# Fitting a nanobody to a helical face of TusD

A histidine, flanked by leucines and a phenylalanine on one helix, marked the site on TusD, a sulfurtransferase complex subunit from Buchnera aphidicola. The binder was a nanobody. All structures and outcomes here were computed rather than measured, so every effect on binding is a prediction.

Target sequence: MKFTIIVSSGIEKQGLISAYLFSYHLLKLKHKLIGVFFYSEGVLNSNSMILKKEKKLDVICKWEFLSNKFHFPLHICSNAGLRKGILSNVDAGILGFQEGNLRNSFQYSGLSEWFALVSKCDRMIHF

Starting nanobody: QVQLVESGGGLVQSGDSLRLSCTASGRTSSIIMMGWYRQAPGKRRELVADIFRSGITLYADSVKGRFTISRDNTKDTVYLQMNSLKPEDTAVYYCNAIDIDYLPEYWGKGTQVTVSS

Co-folded model of the target and the binder:
Amino acid sequence: MKFTIIVSSGIEKQGLISAYLFSYHLLKLKHKLIGVFFYSEGVLNSNSMILKKEKKLDVICKWEFLSNKFHFPLHICSNAGLRKGILSNVDAGILGFQEGNLRNSFQYSGLSEWFALVSKCDRMIHF
Amino acid sequence: QVQLVESGGGLVQSGDSLRLSCTASGRTSSIIMMGWYRQAPGKRRELVADIFRSGITLYADSVKGRFTISRDNTKDTVYLQMNSLKPEDTAVYYCNAIDIDYLPEYWGKGTQVTVSS
């Protein structure tokens, strides 16, 4: 089966961790994960400047490991990202900052990426 | 700590049904996922089904449509209803639970399911 995962849960919320476990287990069962889309409060998870409690914030690194190993994108909604202060290096430069705070493994995405995910998946699970 | 106790295994014939139970005790409020694995003799342990606190389920393709995982949140109990059993379903079935804090896994001792032809 082909899965799309939607994450609206913010930093250190149960929904974020449940989404990770679901993604890990669906891949263990040899299903396909075609992408993960973060929006609303979920975009905050892509912030590279969050202070990490060494043991508790490991979940985002685990996401990045899965994304790299199984070759699926980590999307963030660009409009929600910008509204919540998540800036690419390009946007940060335009606004006069030295660098952005979007983690390298995440990518800004809009309606076209959303429609591609929706059209390709068999199941869409929202966390 | 969390302890998991499985029950409901046994010897059945091909085509029969069986229902496994797993009851969690101890500090169970932080468990976000429970599930079933199985291990046949000489094979690796494989994931069979998961159920999340929200009620979302996930199945291995080999059991989809025959097995149903369900949860009674009031009793911290997870069930695996196994219908149309086949000899290849013969295995030790293990209950598994994952805690939200640092994701430690808890395992039951397992219950034997044997399906004769």

Numbering runs sequentially along each chain and follows no antibody scheme. In the starting model, that histidine, target H25, formed a hydrogen bond with binder D50 and lay against binder M33, L47 and L58. CDR2 reached toward the target's strands, while CDR1 and CDR3 met the helical surface around target L21. Each trial made one substitution in the parent, meaning the best design up to that point.

## Trial 1: F52->L

Binder F52, in CDR2, rested against target L21 and F22. Variant F52->L showed a predicted gain in affinity and became the parent. The leucine kept target F22 and exchanged L21 for F127, on a strand. Nearby, binder M33 picked up target L21, binder I32 moved from target Q14 and L21 toward S18, and binder Y102 formed a hydrogen bond to the target's K55 backbone. The smaller hydrophobic side chain probably let the loops settle more comfortably.

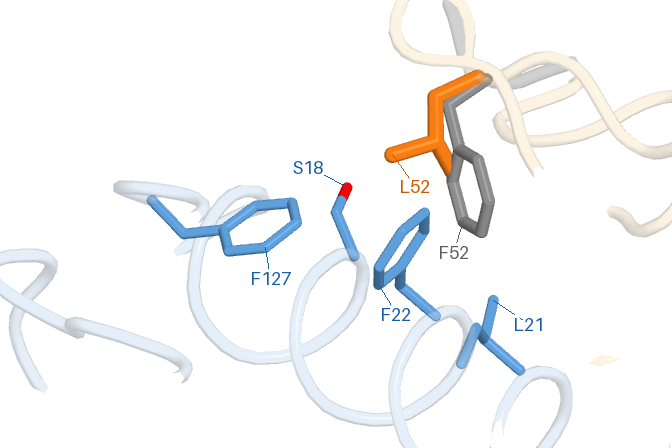
F52->L, with the old side chain in gray, the new one in orange, and target S18, L21, F22 and F127 in blue. In every panel, a dashed line is a polar contact in that particular model; a bond that most other predictions lack is treated as absent in the text.

## Trial 2: Y59->P

Binder Y59, also in CDR2, made a backbone hydrogen bond to target H31. With Y59->P in place, the binder was predicted to fall far short of the parent, and the variant was dropped. The model found no reliable way to seat it. Proline lacks an amide hydrogen and restricts the main chain, and either property could have disrupted that bond.

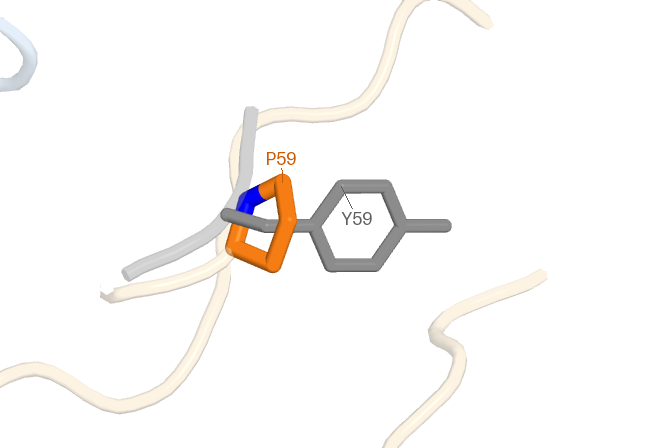
Y59->P, with no target residue near enough to be drawn.

## Trial 3: Y59->W

The parent still had tyrosine here, with its backbone bond to target H31. The Y59->W form was predicted to grip the target more tightly, and it was carried forward. Tryptophan preserved the bond and added a contact with target R123. A broad indole ring is a good partner for arginine's long side chain and flat charged tip, which plausibly explained the gain.

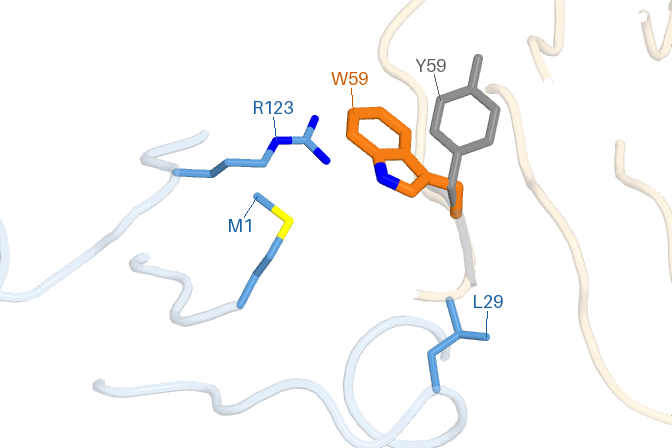
Y59->W beside target M1, L29 and R123.

## Trial 4: L58->N

Binder L58, in CDR2, sat among target F3, F22, H25, L26 and L29. For this binder, L58->N was predicted to hinder binding severely and was discarded. No dependable pose emerged. Asparagine is not far from leucine in size, but its polar amide was probably a poor match for this largely hydrophobic pocket.

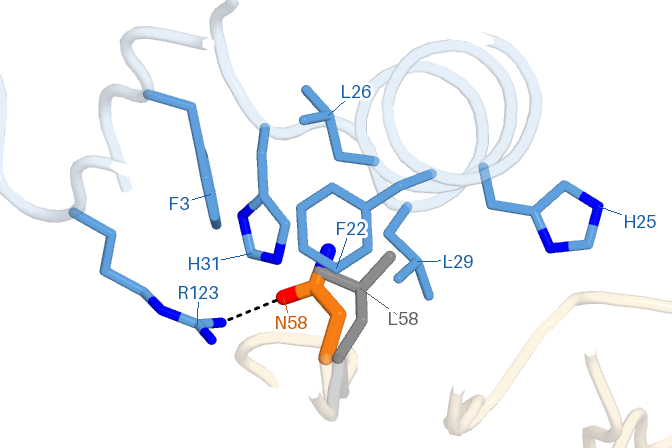
L58->N among target F3, F22, H25, L26, L29, H31 and R123.

## Trial 5: P104->D

Binder P104, in CDR3, had no persistent contact with the target. Variant P104->D brought a gain in computed affinity and became the new parent. The aspartate made no lasting contact either, but its neighbor, binder L103, now reached target K62. Removing proline may have freed the loop, and a negative charge may have suited this lysine-rich region. The contacts alone did not settle the cause.

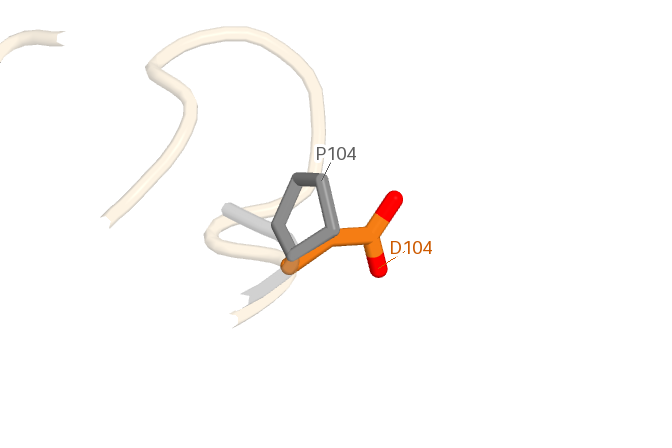
P104->D, with no target residue close enough to appear.

## Trial 6: L58->Y

Binder L58 still occupied the pocket between target F3 and the helix bearing H25. With L58->Y in place, the modeled binder did much worse than the parent, so leucine stayed. The variant could not be placed with confidence. Tyrosine's long, rigid ring and hydroxyl probably did not fit the space that leucine had filled.

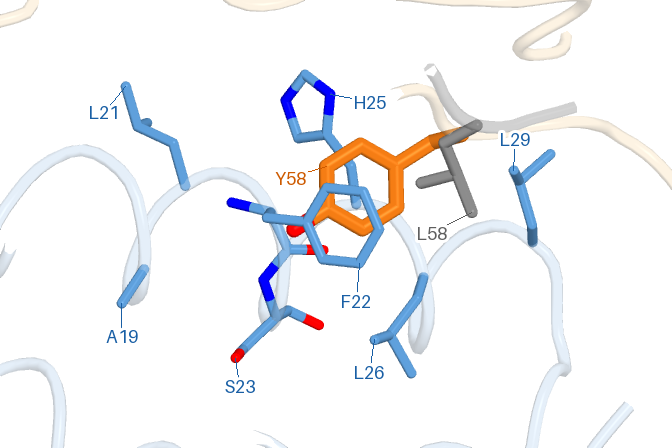
L58->Y, laid onto the earlier design's pose, among target A19, L21, F22, S23, H25, L26 and L29.

## Trial 7: T57->S

Binder T57, in CDR2, held target R123 through a backbone hydrogen bond. The T57->S form was expected to grip about as tightly as the parent, which was retained. Serine kept the same bond, suggesting that threonine's methyl group contributed little.

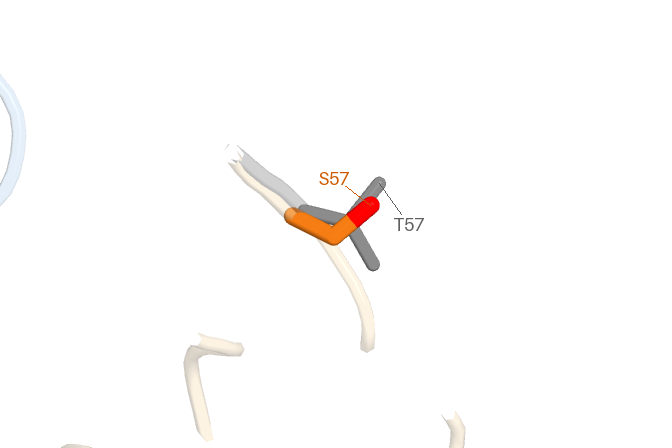
T57->S, with no target residue within drawing range.

## Trial 8: I98->L

Binder I98, in CDR3, leaned on target L21. The substitution I98->L was predicted to hinder binding greatly and was rejected. Leucine left target L21 and only grazed H25. Binder M33 gained target F22, but binder L52 lost the target S18 contact it had by then acquired, binder L103 lost target Y20, and binder Y102 lost its bond to the target's K55 backbone. Moving the side chain's branch point by one carbon apparently unsettled packing well beyond this position.

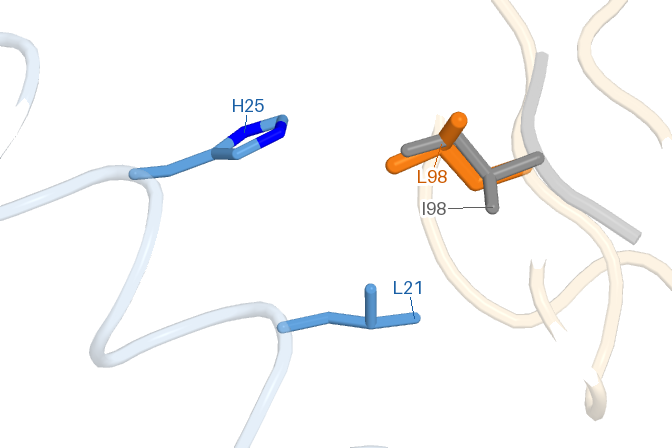
I98->L beside target L21 and H25.

## Trial 9: I32->T

Binder I32, in CDR1, lay against target I17 and S18. Variant I32->T showed a predicted loss in affinity and was not kept. Threonine formed a hydrogen bond to target S18 but gave up the packing on I17. Binder L52 lost target S18, binder I56 lost target F127, and binder Y102 traded its bond to target K55 for contact with K56, while binder M33 gained target F22. The new hydrogen bond apparently did not repay the lost hydrophobic fit.

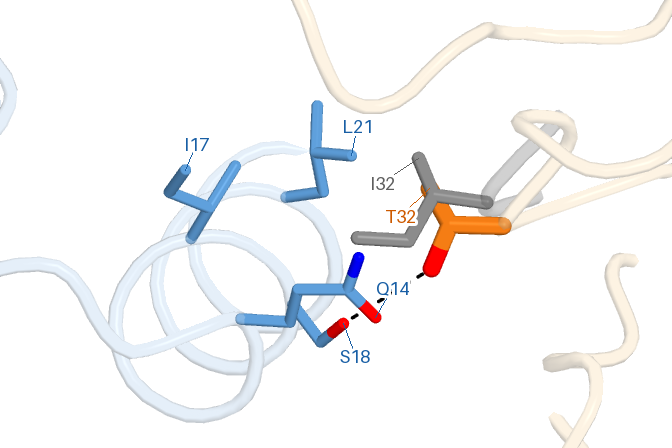
I32->T near target Q14, I17, S18 and L21.

## Trial 10: Y102->W

Binder Y102, in CDR3, was hydrogen-bonded to the backbone of target K55. With Y102->W in place, the binder appeared in the model to match the parent, and tyrosine was retained. Tryptophan lost the bond but spread across target K55, K56 and L57. Broader contact with this loop seemed to offset the missing polar interaction.

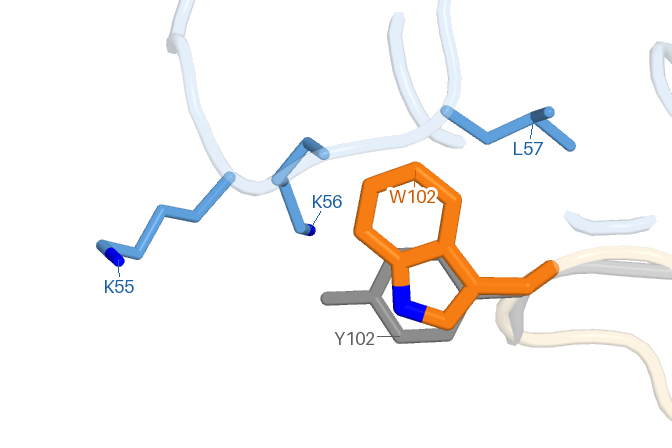
Y102->W against target K55, K56 and L57.

## Trial 11: T57->I

Binder T57 again supplied its backbone bond to target R123. The T57->I form was predicted to grip less tightly and was set aside. The bond survived, but packing was lost between binder L47 and target K28, and between binder D50 and target H25. Isoleucine added hydrophobic bulk without finding a partner, which may have been unfavorable, though the contacts did not show how it disturbed those other residues.

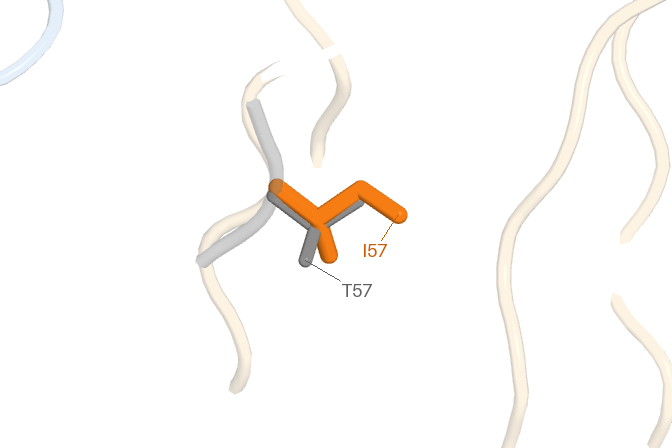
T57->I, with no target residue close enough to be shown.

## Trial 12: R53->H

Binder R53, in CDR2, only brushed target Q14. For this binder, R53->H was computed to be roughly binding-neutral, and the parent stood. Histidine made the same glancing contact, so this peripheral position probably depended little on arginine's length or charge.

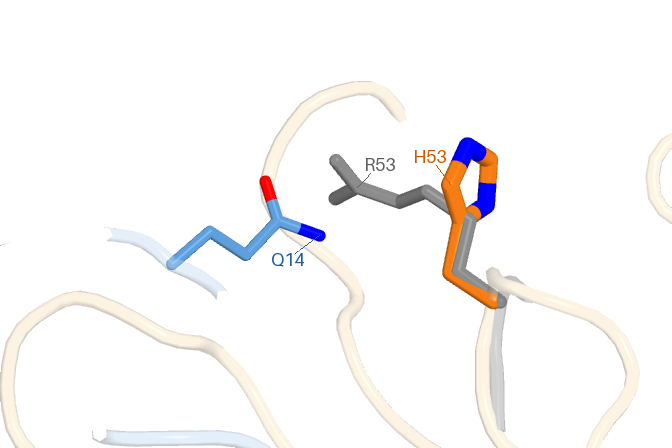
R53->H near target Q14.

## Trial 13: L103->S

Binder L103, in CDR3, nestled against target Y20, L21, L57 and K62. Variant L103->S gave a loss in predicted affinity and was dropped. Serine held no stable contact with the target. Binder Y102 picked up target L21 and K62, and binder I32 also reached L21, but binder I32 and L52 both lost target S18, and binder I100 lost target I17. The small polar side chain probably left a gap that its neighbors could only partly cover.

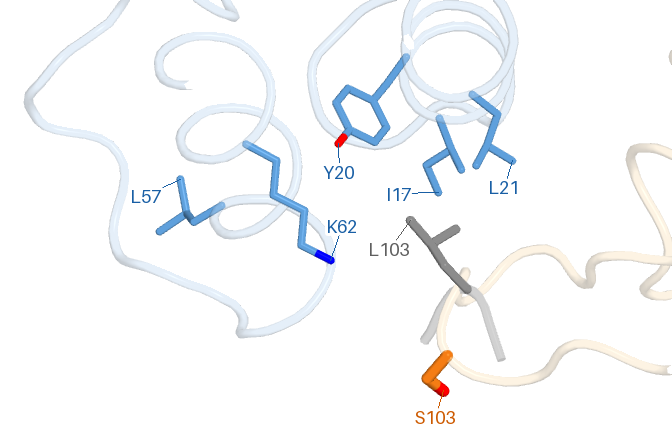
L103->S near target I17, Y20, L21, L57 and K62.

## Trial 14: L58->W

Binder L58 remained enclosed by target F3, F22, H25, L26 and L29. With L58->W in place, the binder was predicted to underperform the parent by a wide margin, and the substitution was abandoned. The model gave no trustworthy binding arrangement. Tryptophan is hydrophobic, but its fused rings were probably too large for the pocket.

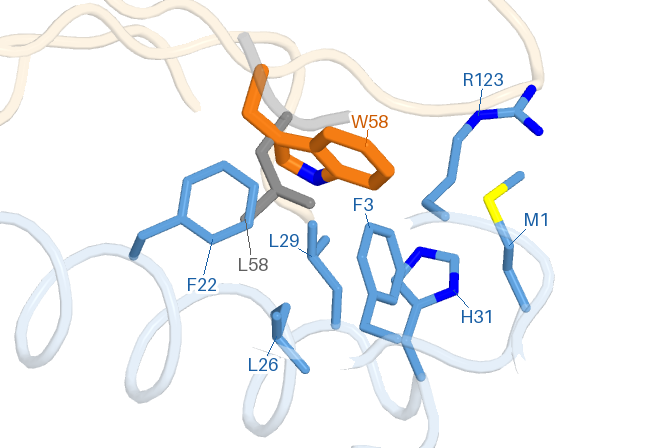
L58->W among target M1, F3, F22, L26, L29, H31 and R123.

## Trial 15: L58->F

The parent's L58 touched target F3 and F22, as well as the neighboring histidine and leucines. The L58->F form was predicted to grip far less tightly and was also discarded. Its position on the target was unresolved. Since phenylalanine lacks tyrosine's hydroxyl, polarity alone could not explain the pattern here. The pocket seemed to require leucine's compact, branched shape as well as its hydrophobicity.

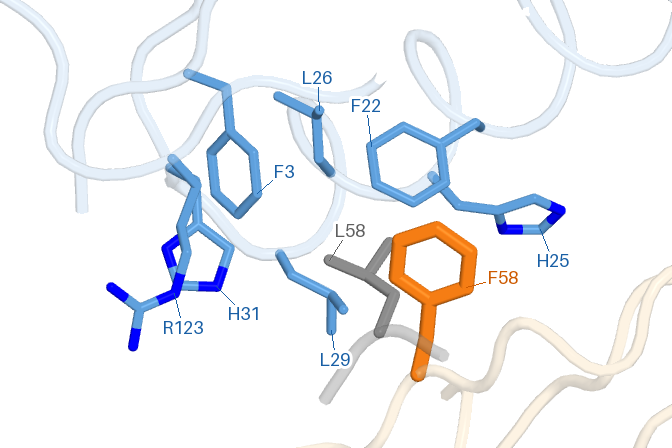
L58->F among target F3, F22, H25, L26, L29, H31 and R123.

## Trial 16: T57->R

Binder T57 still met target R123 through its main chain. For this binder, T57->R was predicted to leave binding about unchanged, so threonine stayed. Arginine preserved the backbone bond, while binder L47 lost its packing against target K28. That loss had also accompanied isoleucine, so it was unlikely to explain the earlier penalty by itself. The position seemed to tolerate polar side chains of very different sizes.

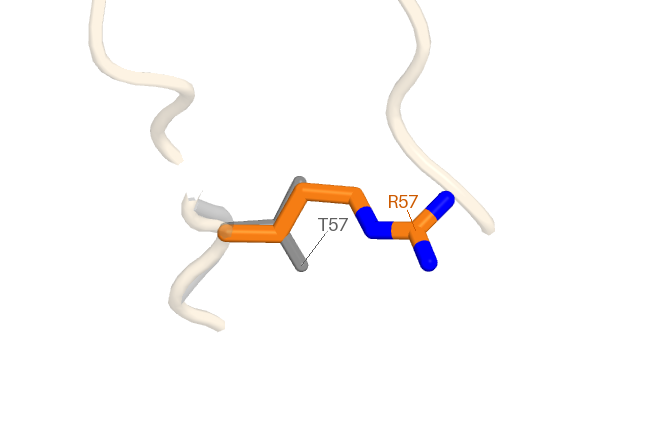
T57->R, with no target residue near enough to draw.

## The best design

The best design carried F52->L, Y59->W and P104->D. It was predicted to bind far better than the starting nanobody, and its interface was modeled with confidence.

Final sequence: QVQLVESGGGLVQSGDSLRLSCTASGRTSSIIMMGWYRQAPGKRRELVADILRSGITLWADSVKGRFTISRDNTKDTVYLQMNSLKPEDTAVYYCNAIDIDYLDEYWGKGTQVTVSS

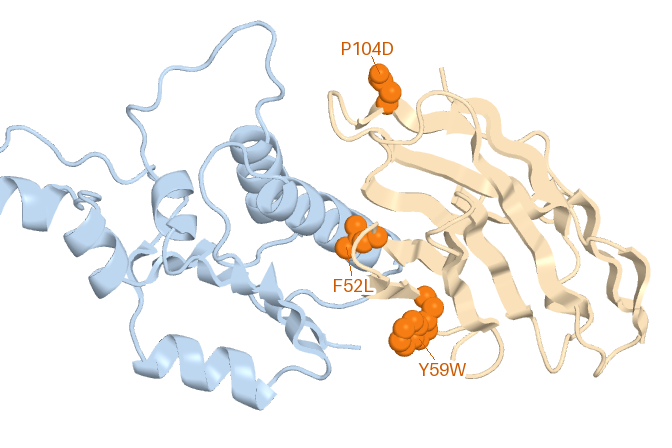
The whole final complex, with the target in pale blue, the binder in pale orange, and side chains that differ from the start as orange spheres.

## What this target wants from a binder

The predictions favored closely fitted aliphatic side chains across the core. Binder position 58 needed leucine in the pocket of target F3, F22, H25, L26 and L29. They also favored leucine over phenylalanine at binder 52, against target F22 and F127, and isoleucine at binder 98, against target L21. Binder I32 and L103 covered the hydrophobic surface around target I17, Y20 and L21.

At the rim, the models favored tryptophan at binder 59, against target R123, with the backbone bonds from binder 57 and 59 intact. Aspartate did better than proline at binder 104, despite making no steady contact. Binder 53, 57 and 102 allowed some latitude, accepting histidine, serine or arginine, and tryptophan, respectively. The hydrogen bonds from binder D50 to target H25 and binder Y37 to target K28 persisted, though neither binder residue was varied.

The predictions argued against aromatic rings or asparagine at binder 58, proline at 59, leucine at 98, isoleucine at 57, and small polar residues at 32 or 103.